# Designing an antibody Fv against ribosomal protein uL23

A surface that mixes hydrophobic side chains, charged groups and exposed backbone poses a chemical problem: a binder must cover the nonpolar parts without leaving the polar ones buried and unpaired. The site on this target, large ribosomal subunit protein uL23 from Lentisphaerota, was such a surface.

The target sequence was: MRSAFDIIIAPVVTEKCNALIAEQKYTFKVRTDAEKIEIGRAIEELFKVKVKSVNVLNYQGKAKRAGRSMKTGRRSDWKKAVVTLSEGSIEII

The starting Fv was: VH: EVQLVESGGGLVQPGRSLRLSCTASGFDFSKYNMDWVRQAPGKGLEWVAEIWNKANNYHTEYAESVKGRFTISRDDSKSIVYLQMNSLRTEDTALYYCTRREQRFTSSGLLQRFDVWGKGTTVTVSS VL: DIQMTQSPSSVSASVGDRVTITCRASQSVYSNLNWYQQKPGKAPKLLIYKASNLQSGVPSRFSGSGSGTDFTLTISSLQPEDFASYFCQQVASSLYTFGGGTKVEME

Co-folded model of the target and the binder:
């Protein structure tokens, strides 16, 4: 089992995500290969909370420009997790 | 000015109890996690116990060497963290530091750091 | 438990020397490693957090590097006030284990 610090990359801090905090919902950028159970355990370990559910969303990385060509590829795909807590809260500073 | 001031140390016999206090000032105590770290004479640093803030359910954890004997607690209304030490042993002799632990996300990811330390209070366990 | 091994246990050095201290973790802590300075009779002082970030108020002659299991604290040009003990600490998981320390003393 890999480290919780390896799975949870960063919070997603937007106006929409901040509104969800009132519903005990917290949004994180996570590793693309992380699954719901693993994400839930990581959040519980990192923040000492109880997770009710985890919903994940996959996003395709945006194309980036490198000189005159798009052929250098895309930015990395990324995964967003919306974690609903049954107990506790998470303060993101 | 941000400060942590420990008190309650002293000389006690093995098997007895002692309660340490740490008074915090100059910051919003309720938002921070708090820890005890000890240092035996001439030795290195040993983490002892943690207590998380209210948002994280006042979660506690202990070093194996003290689990079952020590209890960390806090009173946010007074900005005090406590360490109740029961069944003291000679190997518990140390300078006990109270320290503040910050946990937050940054552009480089999640960090934790022990950024504020008290001067410590000495506990001597001797027959 | 994640064990932290520091080396050397002590080093003798002169003002102006470059001093390098290493810290090895028994398993990966990623970048979750802090460095502290402790002068005799004083509390530890945070120098470096997250392996390489300088704490506010710490002189730029201090630097940290590494990730995973191997970490280095470097003092680029030792000053008289830098004779002290230095400790690494993992903060990747509960228990927050410290290394055994390195004493930097005057040659």

All structures and binding outcomes described here came from computation, and none was measured. Each step altered the working design, the best found so far, and was compared with it. Binder residues carry the label VH or VL, and numbering runs sequentially along each chain rather than following an antibody scheme.

## 1. VH position 55

Changing A to E at VH position 55, in CDR-H2, was predicted to be neutral. The alanine backbone had hydrogen-bonded to target S89, and glutamate kept a hydrogen bond to that residue, perhaps a fair exchange. The salt bridge from VH K31 to target E91 disappeared without evident cost. Alanine was retained.

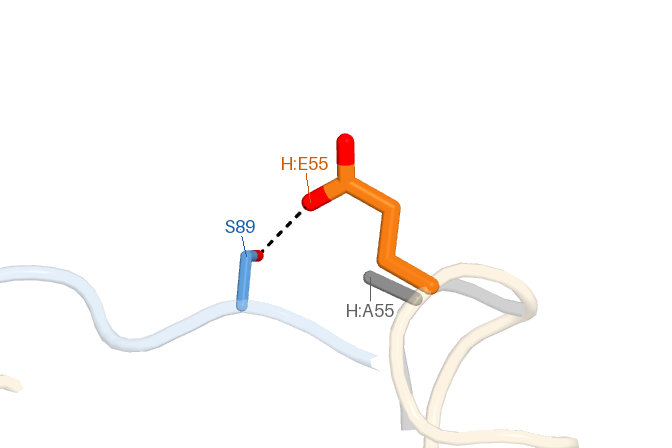
The change from A to E at VH position 55 is shown beside target S89, with the old side chain gray, the new one orange and the target blue. Throughout, dashed lines are the polar contacts of just the one model drawn; only those that persist from model to model count as bonds in the text.

## 2. VL position 30

The change from Y to S at VL position 30, in CDR-L1, gave a comparable predicted binder. Tyrosine had rested against target S3 and D6, whereas serine made no lasting contact. That packing apparently contributed little in the starting design, which remained the working design.

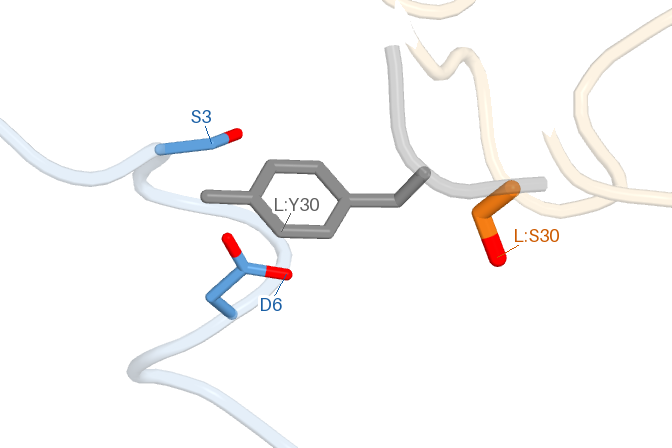
The change from Y to S at VL position 30 is shown with target S3 and D6.

## 3. VH position 52 and VL position 92

Together, W to M at VH position 52 and A to W at VL position 92 were predicted to be deleterious. VH W52, in CDR-H2, had lain against target L46, F47 and K48, while VL A92, in CDR-L3, had only grazed target F5. The variant could not be placed reliably, so lost aromatic packing and new crowding were both only conjectures. Neither change was kept.

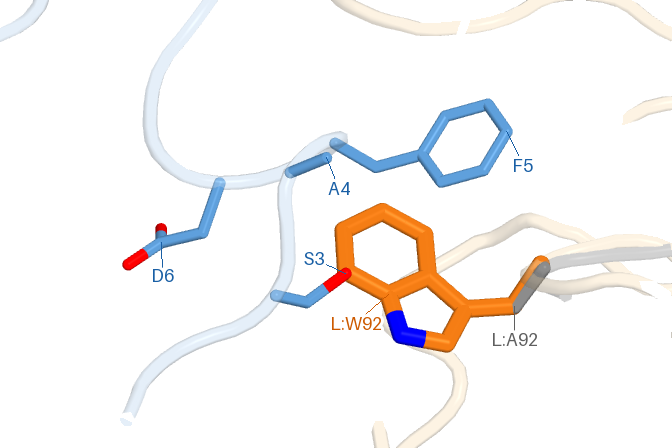
The change from A to W at VL position 92 is overlaid on the earlier pose, near target S3, A4, F5 and D6.

## 4. VH positions 105 and 107

Two changes in CDR-H3, F to M at VH position 105 and S to E at VH position 107, produced a better predicted binder. Methionine preserved the packing against target I8, A10, P11, F28 and F47, and its backbone gained hydrogen bonds to the backbone of target E91 and I93. VH E107 brushed target A10 and P11, where serine had made no steady contact. Target E91 also gained packing from VH R104 and lost its salt bridge to VH K31.

A flexible hydrophobic side chain may have let the backbones pair, although the changes were not tested separately. Both entered the working design.

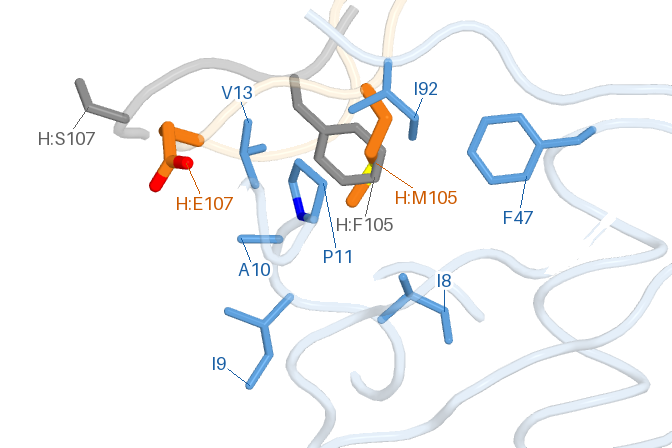
The changes from F to M at VH position 105 and S to E at VH position 107 are shown with target residues including I8, A10, P11 and F47.

## 5. VH position 53

The change from N to K at VH position 53, in CDR-H2, was predicted to be beneficial. Neither residue steadily touched the target, but nearby VH N57 gained a hydrogen bond to the backbone of target K48. The effect was plausibly indirect, acting through loop shape. Lysine was carried forward.

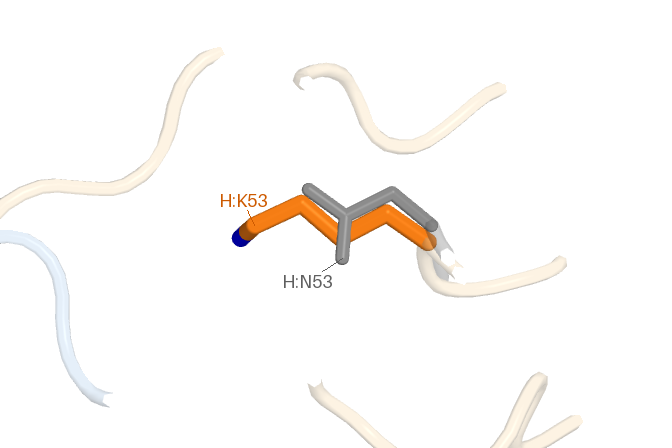
The change from N to K at VH position 53 is shown with no target residue close enough to draw.

## 6. VH positions 104 and 107

Combining R to K at VH position 104 with E to S at VH position 107 was predicted to be neutral. Lysine lay against target E91 and I93 as arginine had, and serine, like glutamate, only skimmed the target. This suggested that VH E107 had not been essential to the gain in step 4. The working design stayed as it was.

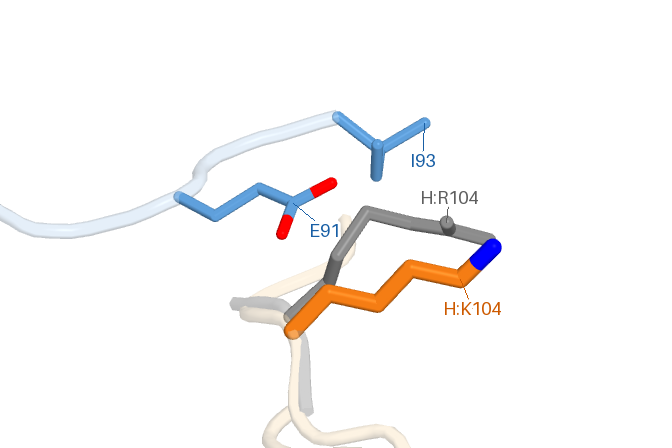
The change from R to K at VH position 104 is shown with target E91 and I93.

## 7. VH positions 52 and 106

A poorer predicted binder resulted from W to D at VH position 52 and T to M at VH position 106. Methionine maintained threonine's contact with target I93. Aspartate, however, scarcely reached target K48, whereas tryptophan had covered both F47 and K48, and VH N56 lost its hydrogen bond to the backbone of target S89. Removal of the broad ring seemed the likelier cause, though it was not isolated. Both changes were discarded.

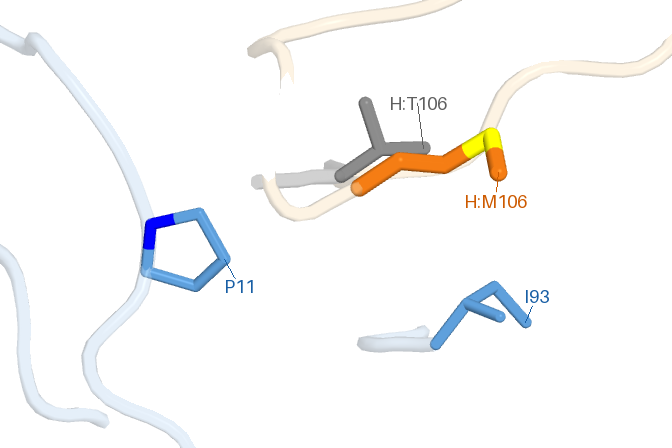
The change from T to M at VH position 106 is shown with target P11 and I93.

## 8. VH position 109 and VL position 30

The pairing of G to A at VH position 109 with Y to D at VL position 30 was predicted to be strongly deleterious. At VH position 109, either residue only grazed target I9. VL Y30, by this stage, packed against target S3, F5 and D6 and hydrogen-bonded to D6. Aspartate instead put a negative charge beside that carboxylate, making repulsion a plausible contributor. VH M105 also lost its backbone hydrogen bond to target E91. The pair was set aside.

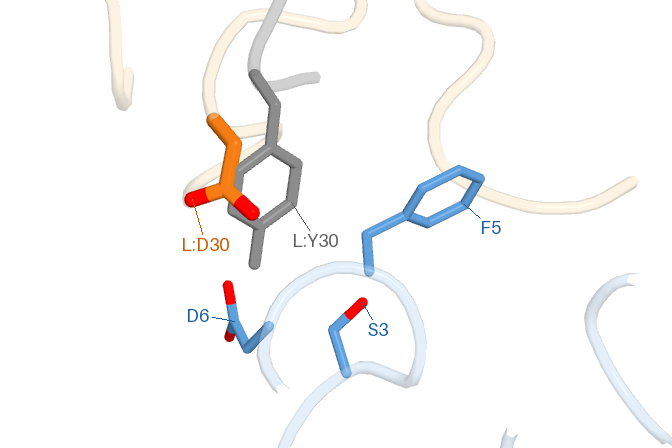
The change from Y to D at VL position 30 is shown with target S3, F5 and D6.

## 9. VH position 56 and VL position 32

Changing N to E at VH position 56 and N to F at VL position 32 gave a much poorer predicted binder. VH N56 had hydrogen-bonded to the backbone of target F47 and S89, and VL N32 had rested on target F5. Glutamate lacks asparagine's side-chain hydrogen-bond donor, and phenylalanine needs more room, but without a dependable pose neither explanation could be checked. Both asparagines stayed.

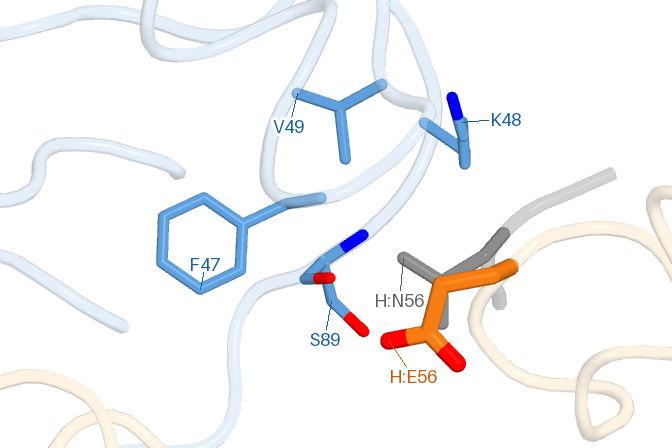
The change from N to E at VH position 56 is shown with target F47, K48, V49 and S89.

## 10. VH positions 52 and 105

With W to E at VH position 52 and M to L at VH position 105, the Fv was a far poorer predicted binder. VH W52 had covered target F47 and K48, while VH M105 had packed against target A10, P11, F47 and I92. No reliable pose emerged, and the variant was dropped. Methionine, aspartate and glutamate at VH position 52 had all accompanied losses, suggesting a need for the ring, although each had come with another change.

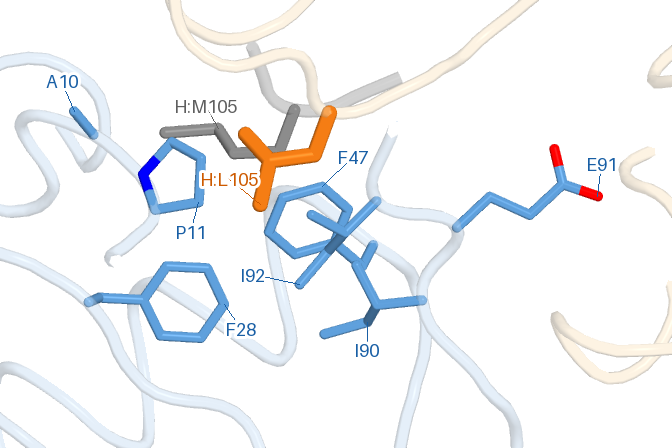
The change from M to L at VH position 105 is shown with target residues including A10, P11, F28 and F47.

## 11. VH position 103 and VL position 32

The changes from Q to H at VH position 103 and N to Q at VL position 32 were jointly predicted to be beneficial. Histidine, in CDR-H3, kept the hydrogen bond to the backbone of target L46 and the packing against F47. Glutamine, in CDR-L1, still rested on target F5. These similar contacts did not explain the gain. Both changes were adopted.

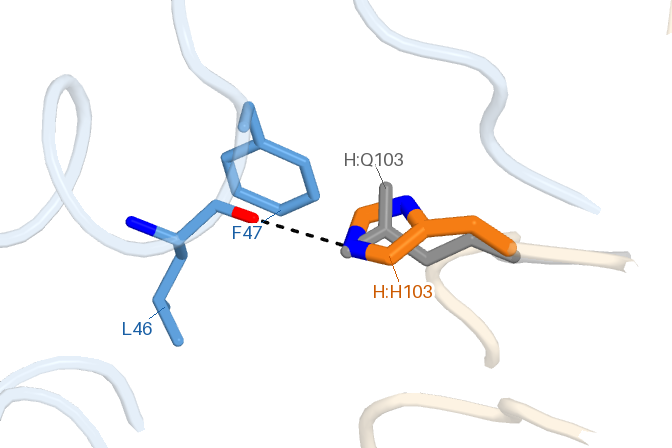
The change from Q to H at VH position 103 is shown with target L46 and F47.

## 12. VL position 30

On its own, Y to G at VL position 30 was predicted to be strongly deleterious. Glycine gave up the packing against target S3, F5 and D6 and the hydrogen bond to D6. Serine had been tolerated in step 2, when tyrosine was less engaged, so either the ring had grown more important or glycine had also loosened the loop. Tyrosine was retained.

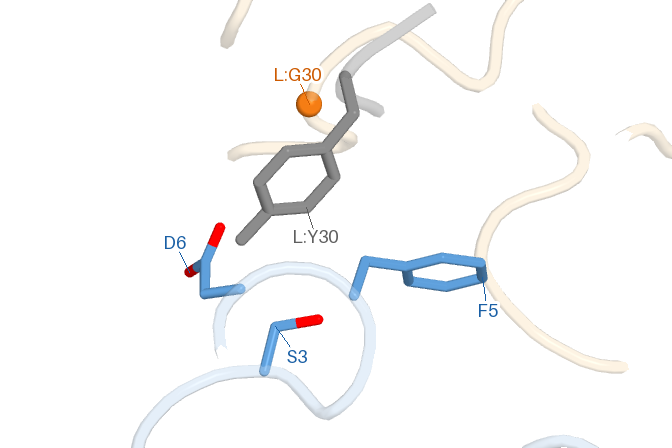
The change from Y to G at VL position 30 is shown with target S3, F5 and D6.

## 13. VH position 28

Changing D to T at VH position 28, in CDR-H1, left predicted binding about the same. Neither residue made lasting contact with the target, which probably explained the tolerance. The change was not kept.

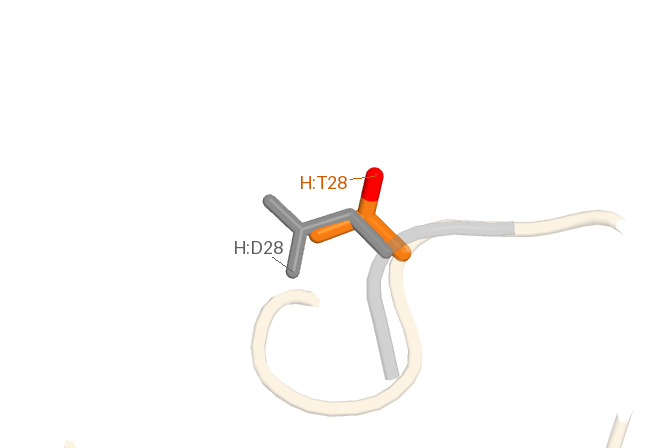
The change from D to T at VH position 28 is shown with no target residue within drawing range.

## 14. VH positions 102 and 105

A better predicted binder came from E to P at VH position 102 and M to Y at VH position 105. Tyrosine kept the backbone pairing with target E91 and I93 and extended the packing from A10, P11 and F47 to I8 and F28. It also hydrogen-bonded to the backbone of target A10, which the original phenylalanine side chain could not do. Neither residue at VH position 102 steadily contacted the target, but proline may have stiffened CDR-H3, so the credit could not be divided. Both changes joined the working design.

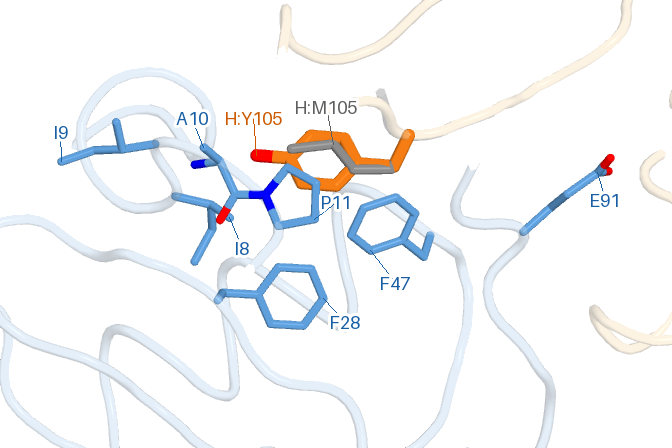
The change from M to Y at VH position 105 is shown with target residues including I8, A10, P11, F28 and F47.

## 15. VH positions 104 and 105

Introducing R to S at VH position 104 with Y to K at VH position 105 was predicted to be strongly deleterious. Arginine had packed against target E91 and I93 and formed a salt bridge with E91, but serine hardly reached either. Lysine lost tyrosine's packing and hydrogen bonds, plausibly because its charge was ill suited to the hydrophobic patch. VH H103 also shifted from target L46 and F47 to E91. Neither change was adopted.

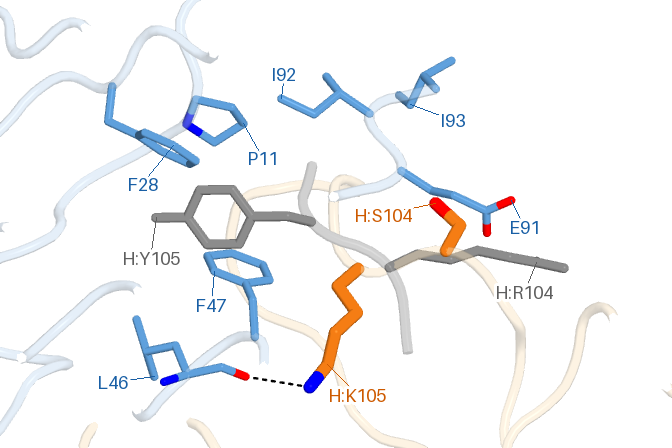
The changes from R to S at VH position 104 and Y to K at VH position 105 are shown with target residues including P11, F28, F47, E91 and I93.

## The final design and the target's preferences

The best design came from step 14 and was a far better predicted binder than the start, with a confidently modelled interface. Its new residues were VH K53, P102, H103, Y105 and E107, and VL Q32.

Its sequence was: VH: EVQLVESGGGLVQPGRSLRLSCTASGFDFSKYNMDWVRQAPGKGLEWVAEIWKKANNYHTEYAESVKGRFTISRDDSKSIVYLQMNSLRTEDTALYYCTRRPHRYTESGLLQRFDVWGKGTTVTVSS VL: DIQMTQSPSSVSASVGDRVTITCRASQSVYSQLNWYQQKPGKAPKLLIYKASNLQSGVPSRFSGSGSGTDFTLTISSLQPEDFASYFCQQVASSLYTFGGGTKVEME

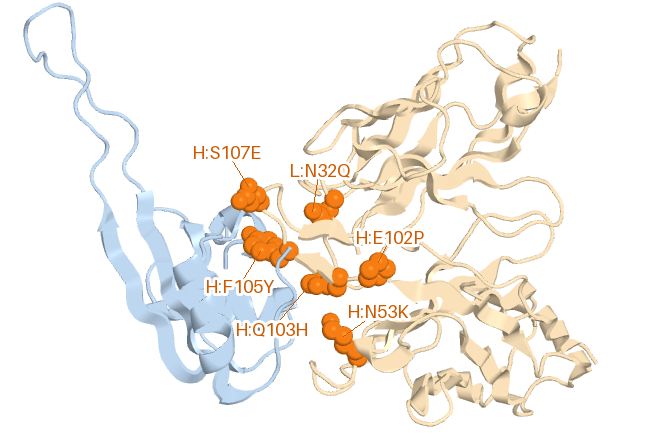
The whole final complex is shown with the target pale blue, the binder pale orange and the side chains that differ from the start as orange spheres.

The predictions favored a CDR-H3 that combined hydrophobic packing with backbone recognition. Tyrosine at VH position 105 covered the patch around target A10, P11 and F47 while pairing with the backbone of E91 and I93. Beside it, a long basic residue at VH position 104 suited target E91, and a hydrogen-bonding residue at VH position 103 met the backbone of target L46.

Around this center, the favored designs kept tryptophan at VH position 52 against target F47 and K48, a neutral amide at VH position 56 for the target backbone, and VL Y30 and Q32 against target F5. Although most of the evidence came from paired changes, the predictions argued against removing the ring at VH position 52, placing an acid at VH position 56 or beside target D6, using glycine at VL position 30, and putting a charge into the hydrophobic patch.